# Mutational analysis of a nanobody against a bacterial SCP2 domain-containing protein

The target is a bacterial SCP2 domain-containing protein: MAVDIQKLFNEEVPSKIAKNPDGAKAIGGKYQFDITGEGGGQWFLDLNAASAQAGNPGGADVTITISSTDFQKLYENPQANGMQLYFAGKLKFVGNQMLAMKLNKLFEL

The starting nanobody, numbered sequentially rather than by an antibody scheme, is: EVQLVESGGGLVQTGDSLRLSCAASGSDLSGLLLAWFRQAPGKQRELVARVDSAGTADYADFAKVRFTISRDTAKQTVYLQMSSLRPEDTAVYYCAVELVFGRYWGQGTQVTVSS

All structures and binding effects described here are computed, and none is measured.

## Trial 1. G31V

With G31V, predicted affinity goes down. In the starting design, G31 in CDR1 forms a backbone hydrogen bond to target Y86. The valine variant cannot be placed reliably on the target, so its contacts offer no explanation. The starting design remains the template, the best design so far and the one on which the next trial is built.

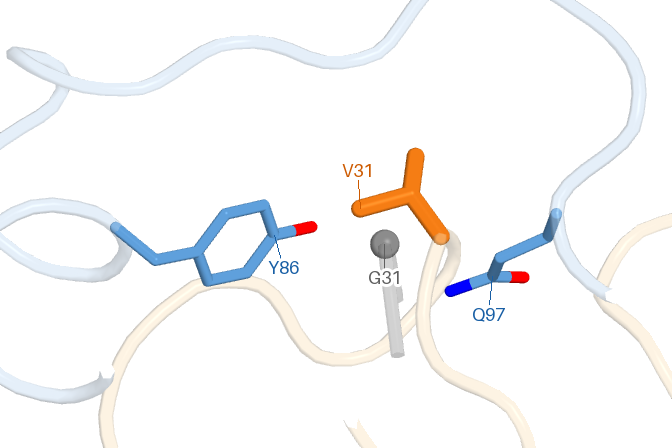
G31V is shown beside target Y86 and Q97, with the old residue in gray, the new one in orange and the target's residues in blue. Here and below, any dashes link polar atoms that lie close in one sampled model; the text goes by what most predictions agree on, which may be fewer bonds.

## Trial 2. L29S/S30G/L33Y

Modelling L29S/S30G/L33Y suggests poorer binding to the target. In the template's CDR1, L29 rests on target F87, S30 grazes target Q97, and L33 lies against target Q97, M98 and M101. The variant has no dependable bound arrangement. Losing one leucine's nonpolar surface or replacing the other with a bulky ring could be responsible, and none of the mutations is kept.

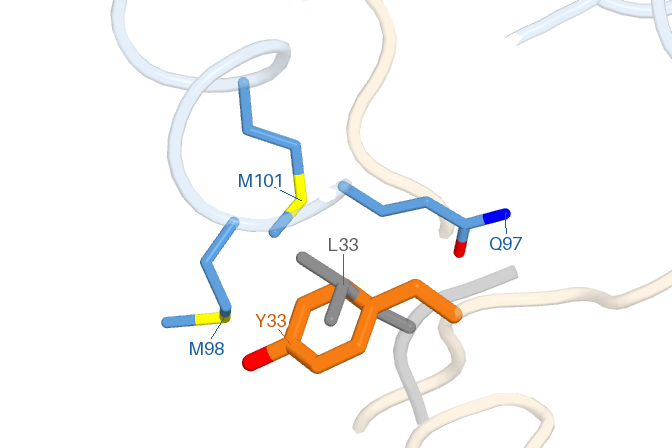
L33Y is shown with target Q97, M98 and M101.

## Trial 3. L32P/L33V/Y104F

The predicted interaction between the target and the L32P/L33V/Y104F variant suffers. Beforehand, L32 in CDR1 contacts target Y86 and F87, L33 covers the patch around target M98, and Y104 in CDR3 meets target M83. The new contacts are too uncertain to read. Proline restricts the backbone and may distort CDR1, although the shorter valine or the missing hydroxyl could also contribute. The template is unchanged.

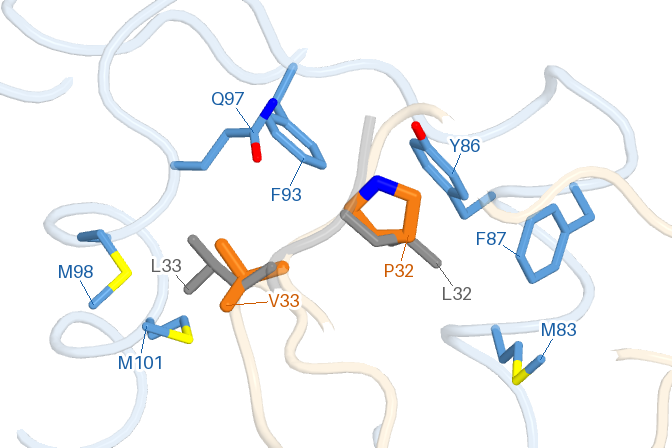
L32P and L33V appear with target residues including Y86, F87, Q97, M98 and M101.

## Trial 4. S53A/T56L/F101Y

In the presence of S53A/T56L/F101Y, predicted binding appears diminished. In the template's CDR2, S53 hydrogen-bonds to target Q97 and T56 only brushes target M98, while F101 in CDR3 sits among target L74, P78, G82 and L91. No trustworthy complex emerges for the variant. Removing a bonding hydroxyl at position 53 and adding one in a nonpolar pocket at 101 are both plausible costs. The mutations are discarded.

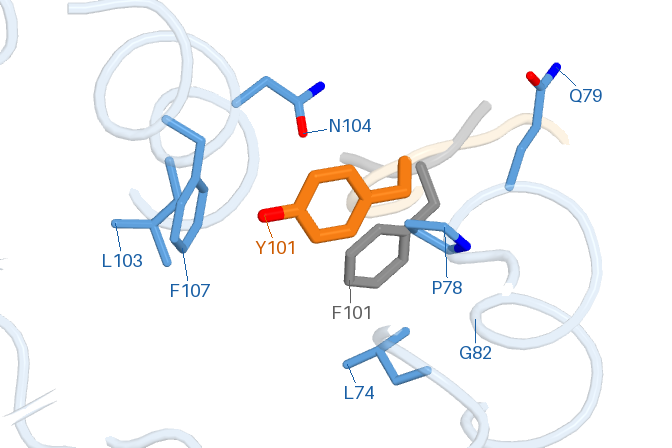
F101Y is shown among target residues including L74, P78, Q79 and G82.

## Trial 5. G31T

With G31T, predicted affinity rises sharply. The backbone hydrogen bond of position 31 moves from target Y86 to Q97. Binder L33 gains a backbone bond to target Y86, and binder V97 settles against target Y86 and F87. Meanwhile, binder S27 and L29 leave target F87, and binder F101 leaves target G82.

The pattern suggests that CDR1 reseats itself. Since the similarly shaped valine is unfavorable, threonine's polar hydroxyl may be what permits this. The variant becomes the template.

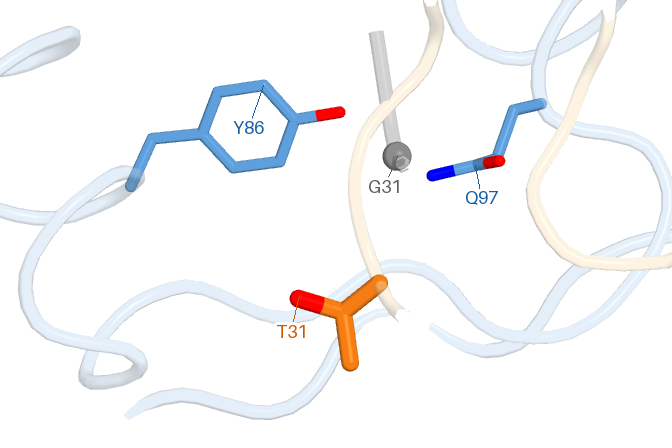
G31T is shown with target Y86 and Q97.

## Trial 6. L32A/A54Y/V100Y

Modelling L32A/A54Y/V100Y suggests much better binding. In CDR3, V100 contacts only target M101 and N104, whereas Y100 also reaches target F93 and L103 and makes a backbone hydrogen bond to N104. In CDR1, A32 gives up the leucine's contact with target F87 but stays against target Y86 and adds a backbone bond to it. Position 54 in CDR2, previously without a steady contact, now skims target G95 and Q97.

Binder S27 and L29 return to target F87, and S30 takes over from T31 in bonding to target Q97, while binder L33 and V97 lose their links to target Y86. A larger side chain at 100 may fill spare room while a smaller one at 32 lets the loop settle, but this trial cannot apportion the gain. All three mutations enter the template.

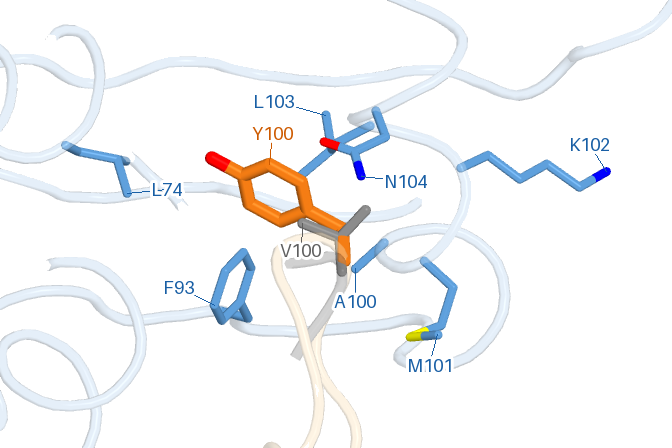
V100Y is shown with target residues including F93, M101, L103 and N104.

## Trial 7. L29V/T31G/Y100V

The computed interaction between the target and the L29V/T31G/Y100V variant is essentially unaffected. V29 scarcely reaches target F87, on which the leucine rests. In the current template, T31 touches target F93 and bonds to target Y86 through both backbone and side chain, and glycine keeps only the backbone bond. V100 loses target F93, L103 and the bond to N104.

Elsewhere, binder D28 gains a backbone bond to target Y86, binder F101 reaches target F93, and binder Y104 leaves target M83. Gains and losses may cancel, and the template stays.

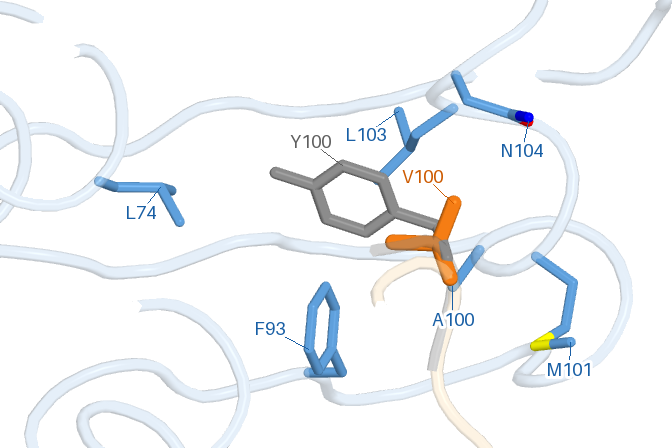
Y100V appears beside target residues including F93, M101, L103 and N104.

## Trial 8. S53D

In the presence of S53D, modelled binding appears weaker. S53 hydrogen-bonds to target Q97 through both backbone and side chain, whereas aspartate hardly meets it. Binder S30 also loses its bond to Q97, and T31 its bonds to target Y86, although binder Y100 gains target F107. A carboxylate cannot donate a hydrogen bond as serine does, which may unsettle this polar network. S53 is retained.

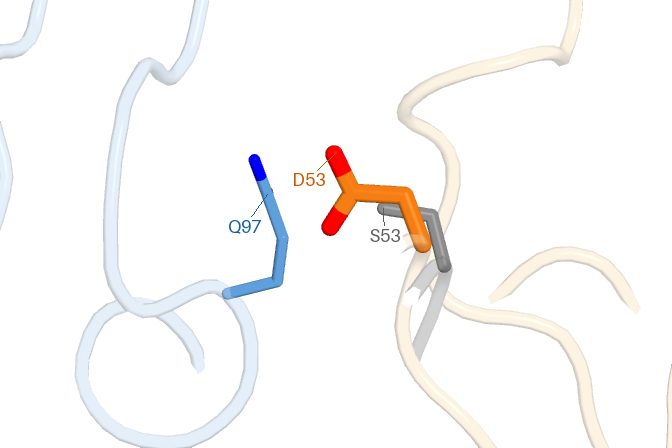
S53D is shown next to target Q97.

## Trial 9. S27A/D28N/Y104R

With S27A/D28N/Y104R, predicted affinity falls steeply. A27 still touches target F87 but lacks the hydroxyl that bonds to its backbone. R104 also keeps F87 while losing target M83, and position 28 remains at the fringe of target Y86. The CDR1 backbone bonds rearrange, and binder F101 loses target L74. The missing hydroxyl and a new charge beside nonpolar residues are both likely costs, though neither is isolated. The template stands.

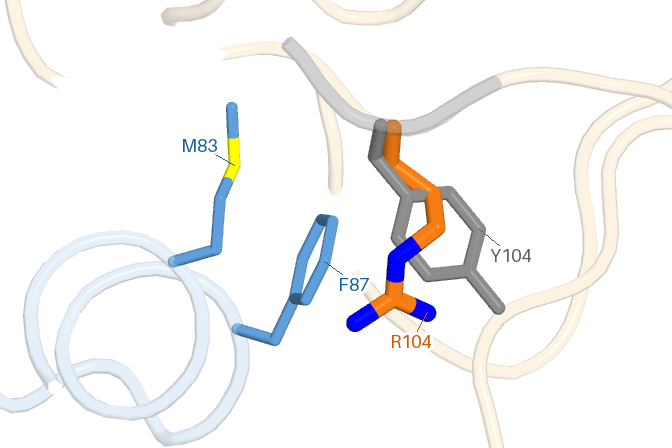
Y104R is shown with target M83 and F87.

## Trial 10. Y54F

Modelling Y54F suggests about the same binding. Either ring makes only glancing contact with target G95 and Q97, and the rest of the interface is undisturbed. The hydroxyl of this CDR2 tyrosine therefore seems to contribute little. The template keeps Y54.

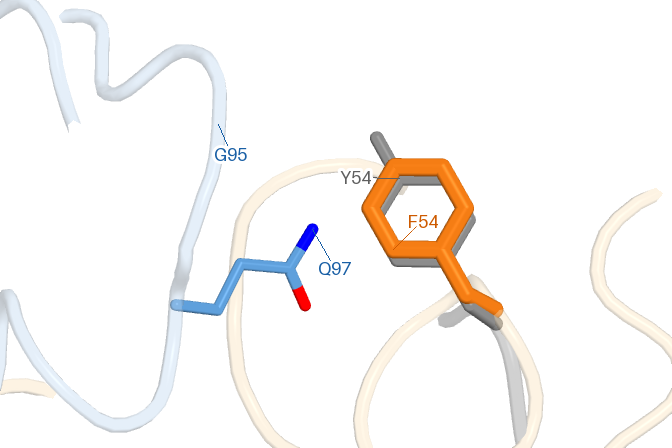
Y54F is shown near target G95 and Q97.

## Trial 11. F101L

The predicted interaction between the target and the F101L variant suffers greatly. The phenylalanine ring spans target L74, P78, G82, M83 and L91. Leucine retains only P78 and G82 of these, and a new backbone hydrogen bond to target Q79 does not compensate. Hydrophobic character alone seems insufficient, since this pocket appears to need the breadth of the ring. F101 stays in the template.

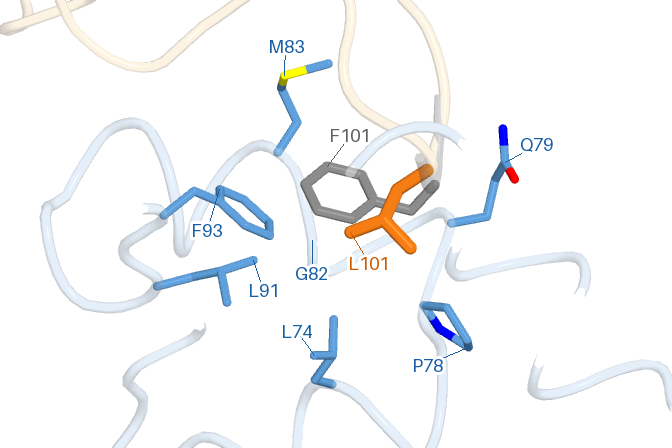
F101L appears among target residues including L74, P78, Q79, G82, M83 and L91.

## Trial 12. S27Q

In the presence of S27Q, predicted binding appears greatly diminished. Glutamine still lies against target F87, but the serine's hydrogen bond to the F87 backbone disappears. Although the amide can form such bonds, its longer side chain probably carries it beyond the spot that the short serine reaches. The mutation is not kept.

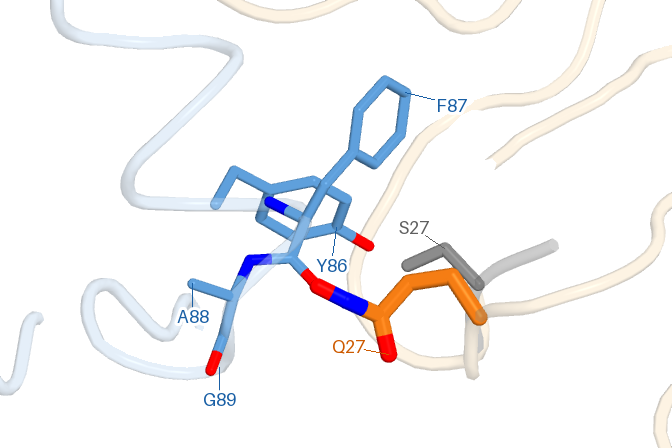
S27Q is shown with target Y86, F87, A88 and G89.

## Trial 13. S27R

With S27R, expected affinity is lower. Arginine preserves both the contact with target F87 and the hydrogen bond to its backbone, which may explain why it costs less than glutamine. However, binder S30 loses its backbone bond to target Q97, suggesting that the long side chain disturbs the loop further along. The template retains S27.

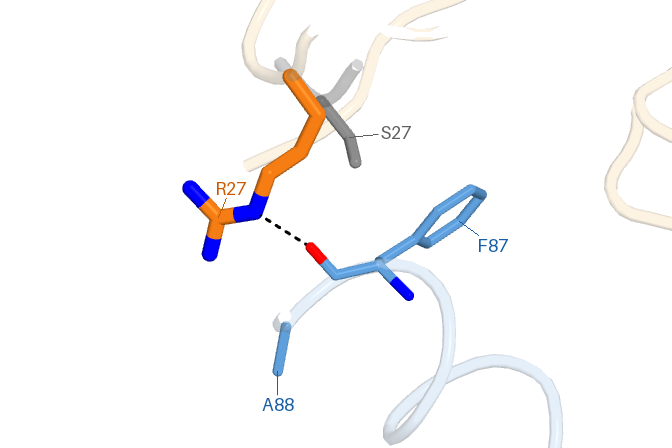
S27R is shown beside target F87 and A88.

## Trial 14. A32L

Modelling A32L suggests much poorer binding. A32 sits against target Y86 and bonds to it through the backbone, and restoring leucine leaves no reliably placed complex. Leucine is accommodated in the earlier templates, so the need for a small residue presumably depends on the loop arrangement that accompanies Y54 and Y100. A32 is retained.

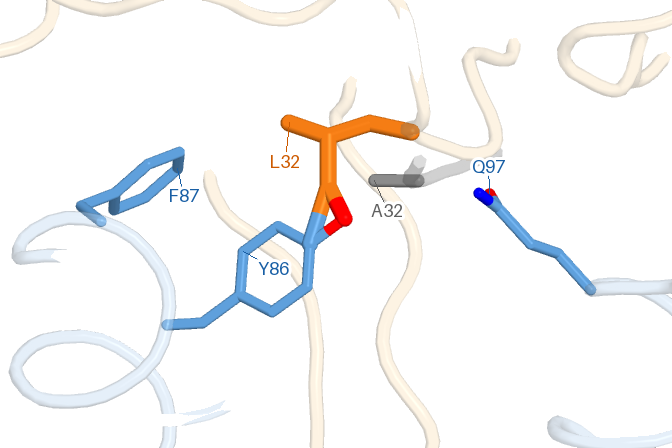
A32L is shown with target Y86, F87 and Q97.

## Trial 15. T31G

The predicted interaction between the target and the T31G variant benefits. Glycine gives up the threonine's side-chain bond to target Y86 and its contact with target F93, but keeps the backbone bond to Y86, and binder D28 gains another to the same residue.

Glycine's flexibility may help the CDR1 backbone close around this tyrosine. The preference is the reverse of that in trial 5, so it evidently depends on the mutations adopted in between. The variant becomes the template.

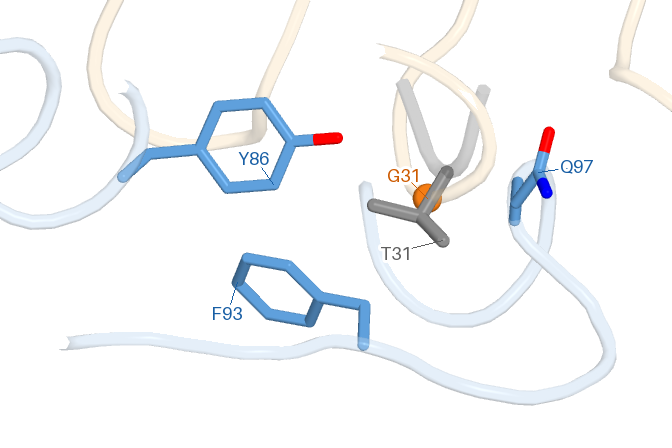
T31G is shown with target Y86, F93 and Q97.

## Trial 16. L29V/D58E/Y100V

In the presence of L29V/D58E/Y100V, computed binding appears reduced. V29 largely withdraws from target F87, and V100 loses target F93 while keeping M101, L103 and N104. In CDR2, the longer E58 rests on target M98, which aspartate only grazes. Binder F101 picks up target F93, and binder Y104 loses target M83. The two shortened side chains plausibly outweigh the added contacts, and the template is unchanged.

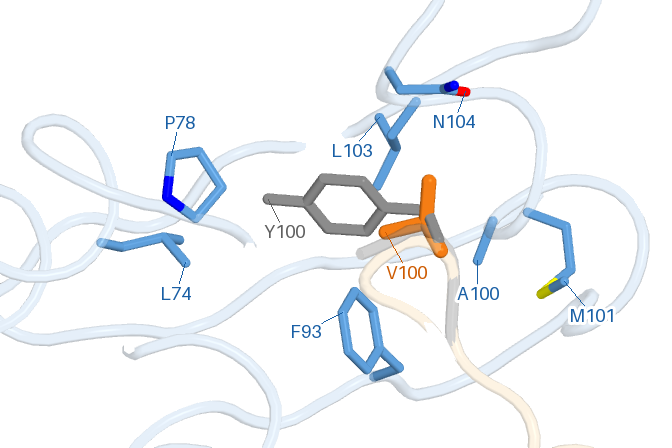
Y100V is shown with target residues including F93, M101, L103 and N104.

## Trial 17. Y100V

With Y100V alone, predicted affinity drops. Valine holds target M101 and N104 but no longer contacts target F93 or L103. The neighboring binder F101 gains F93 at the expense of target M83. This trial isolates a contribution from the tyrosine, probably because its ring covers nonpolar surface that valine leaves open. Y100 is kept.

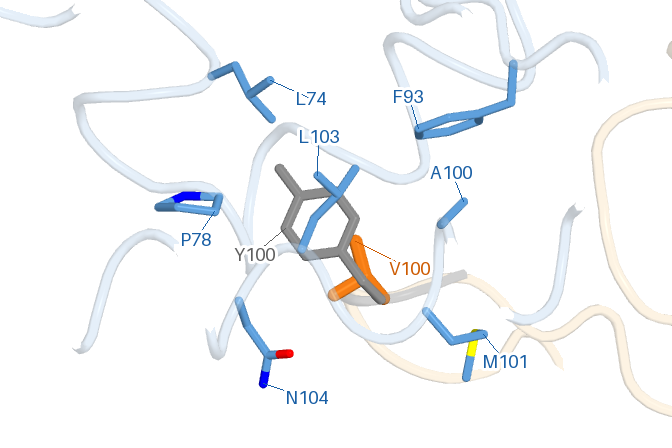
Y100V appears among target residues including L74, F93, M101, L103 and N104.

## Trial 18. Y54F

Modelling Y54F, now alongside G31, again suggests essentially unchanged binding. Both aromatic side chains stay at the margin of the interface, just brushing target G95 and Q97. The hydroxyl seems dispensable with either threonine or glycine at position 31, and the template remains as it is.

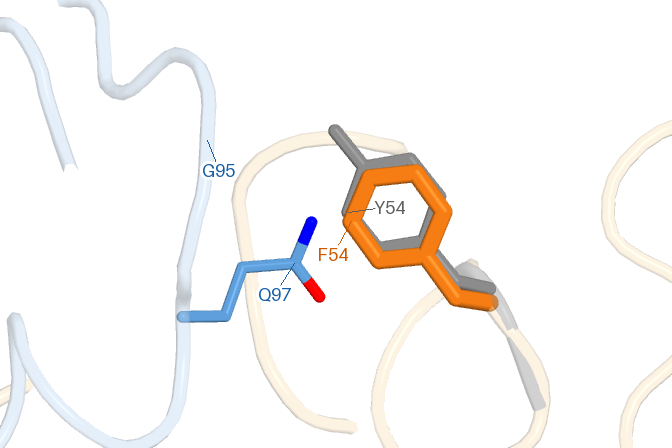
Y54F is shown beside target G95 and Q97.

## Trial 19. L33V

The modelled interaction between the target and the L33V variant suffers. Valine meets the same target residues as leucine, namely Q97, M98 and M101, so its direct partners do not explain the loss. Binder D28 does lose its backbone bond to target Y86, hinting that the shorter, β-branched side chain shifts CDR1. L33 is retained.

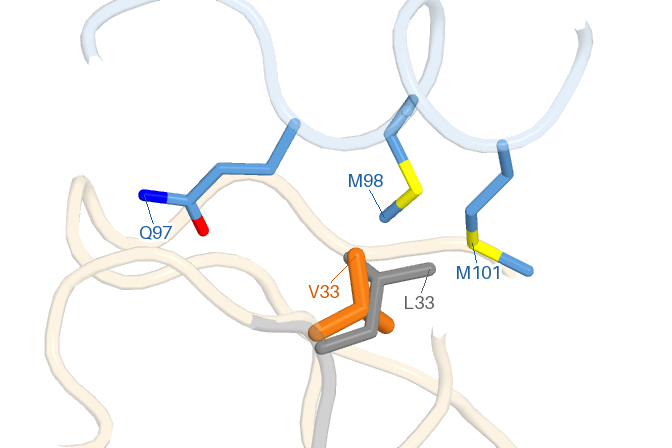
L33V is shown with target Q97, M98 and M101.

## The final design and the target's preferences

The best design is the template from trial 15, which differs from the start by L32A/A54Y/V100Y and is predicted to bind far better: EVQLVESGGGLVQTGDSLRLSCAASGSDLSGALLAWFRQAPGKQRELVARVDSYGTADYADFAKVRFTISRDTAKQTVYLQMSSLRPEDTAVYYCAVELYFGRYWGQGTQVTVSS

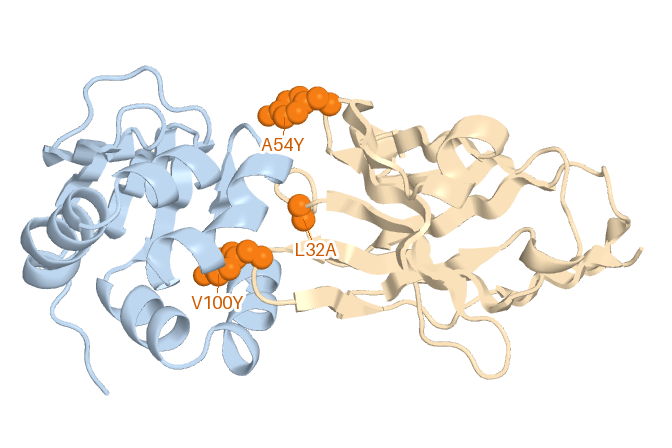
The final complex shows the target in pale blue and the binder in pale orange, with the side chains that differ from the start as orange spheres.

The predictions favor two adjacent aromatic residues in CDR3: Y100 across target F93, M101, L103 and N104, and F101 in the pocket lined by target L74, P78, G82, M83 and L91. The smaller aliphatic replacements tried are unfavorable at both. Binder V2, L29, V97, L99 and Y104 extend the nonpolar contact over target M83, Y86 and F87, although none is tested alone.

In CDR1, they favor small residues that let the backbone hydrogen-bond to target Y86 and Q97. In the final context this means alanine at 32 and glycine at 31, though threonine is preferred at 31 in the starting context. Position 27 is best as a short serine bonded to the backbone of target F87, rather than a long glutamine or arginine, and position 33 as leucine rather than valine.

In CDR2, they favor a serine at 53 bonded to target Q97, while the peripheral position 54 accepts tyrosine or phenylalanine. The changes to avoid are those that shrink the CDR3 rings, add bulk at 27 or 32, shorten L33, or place a carboxylate at 53.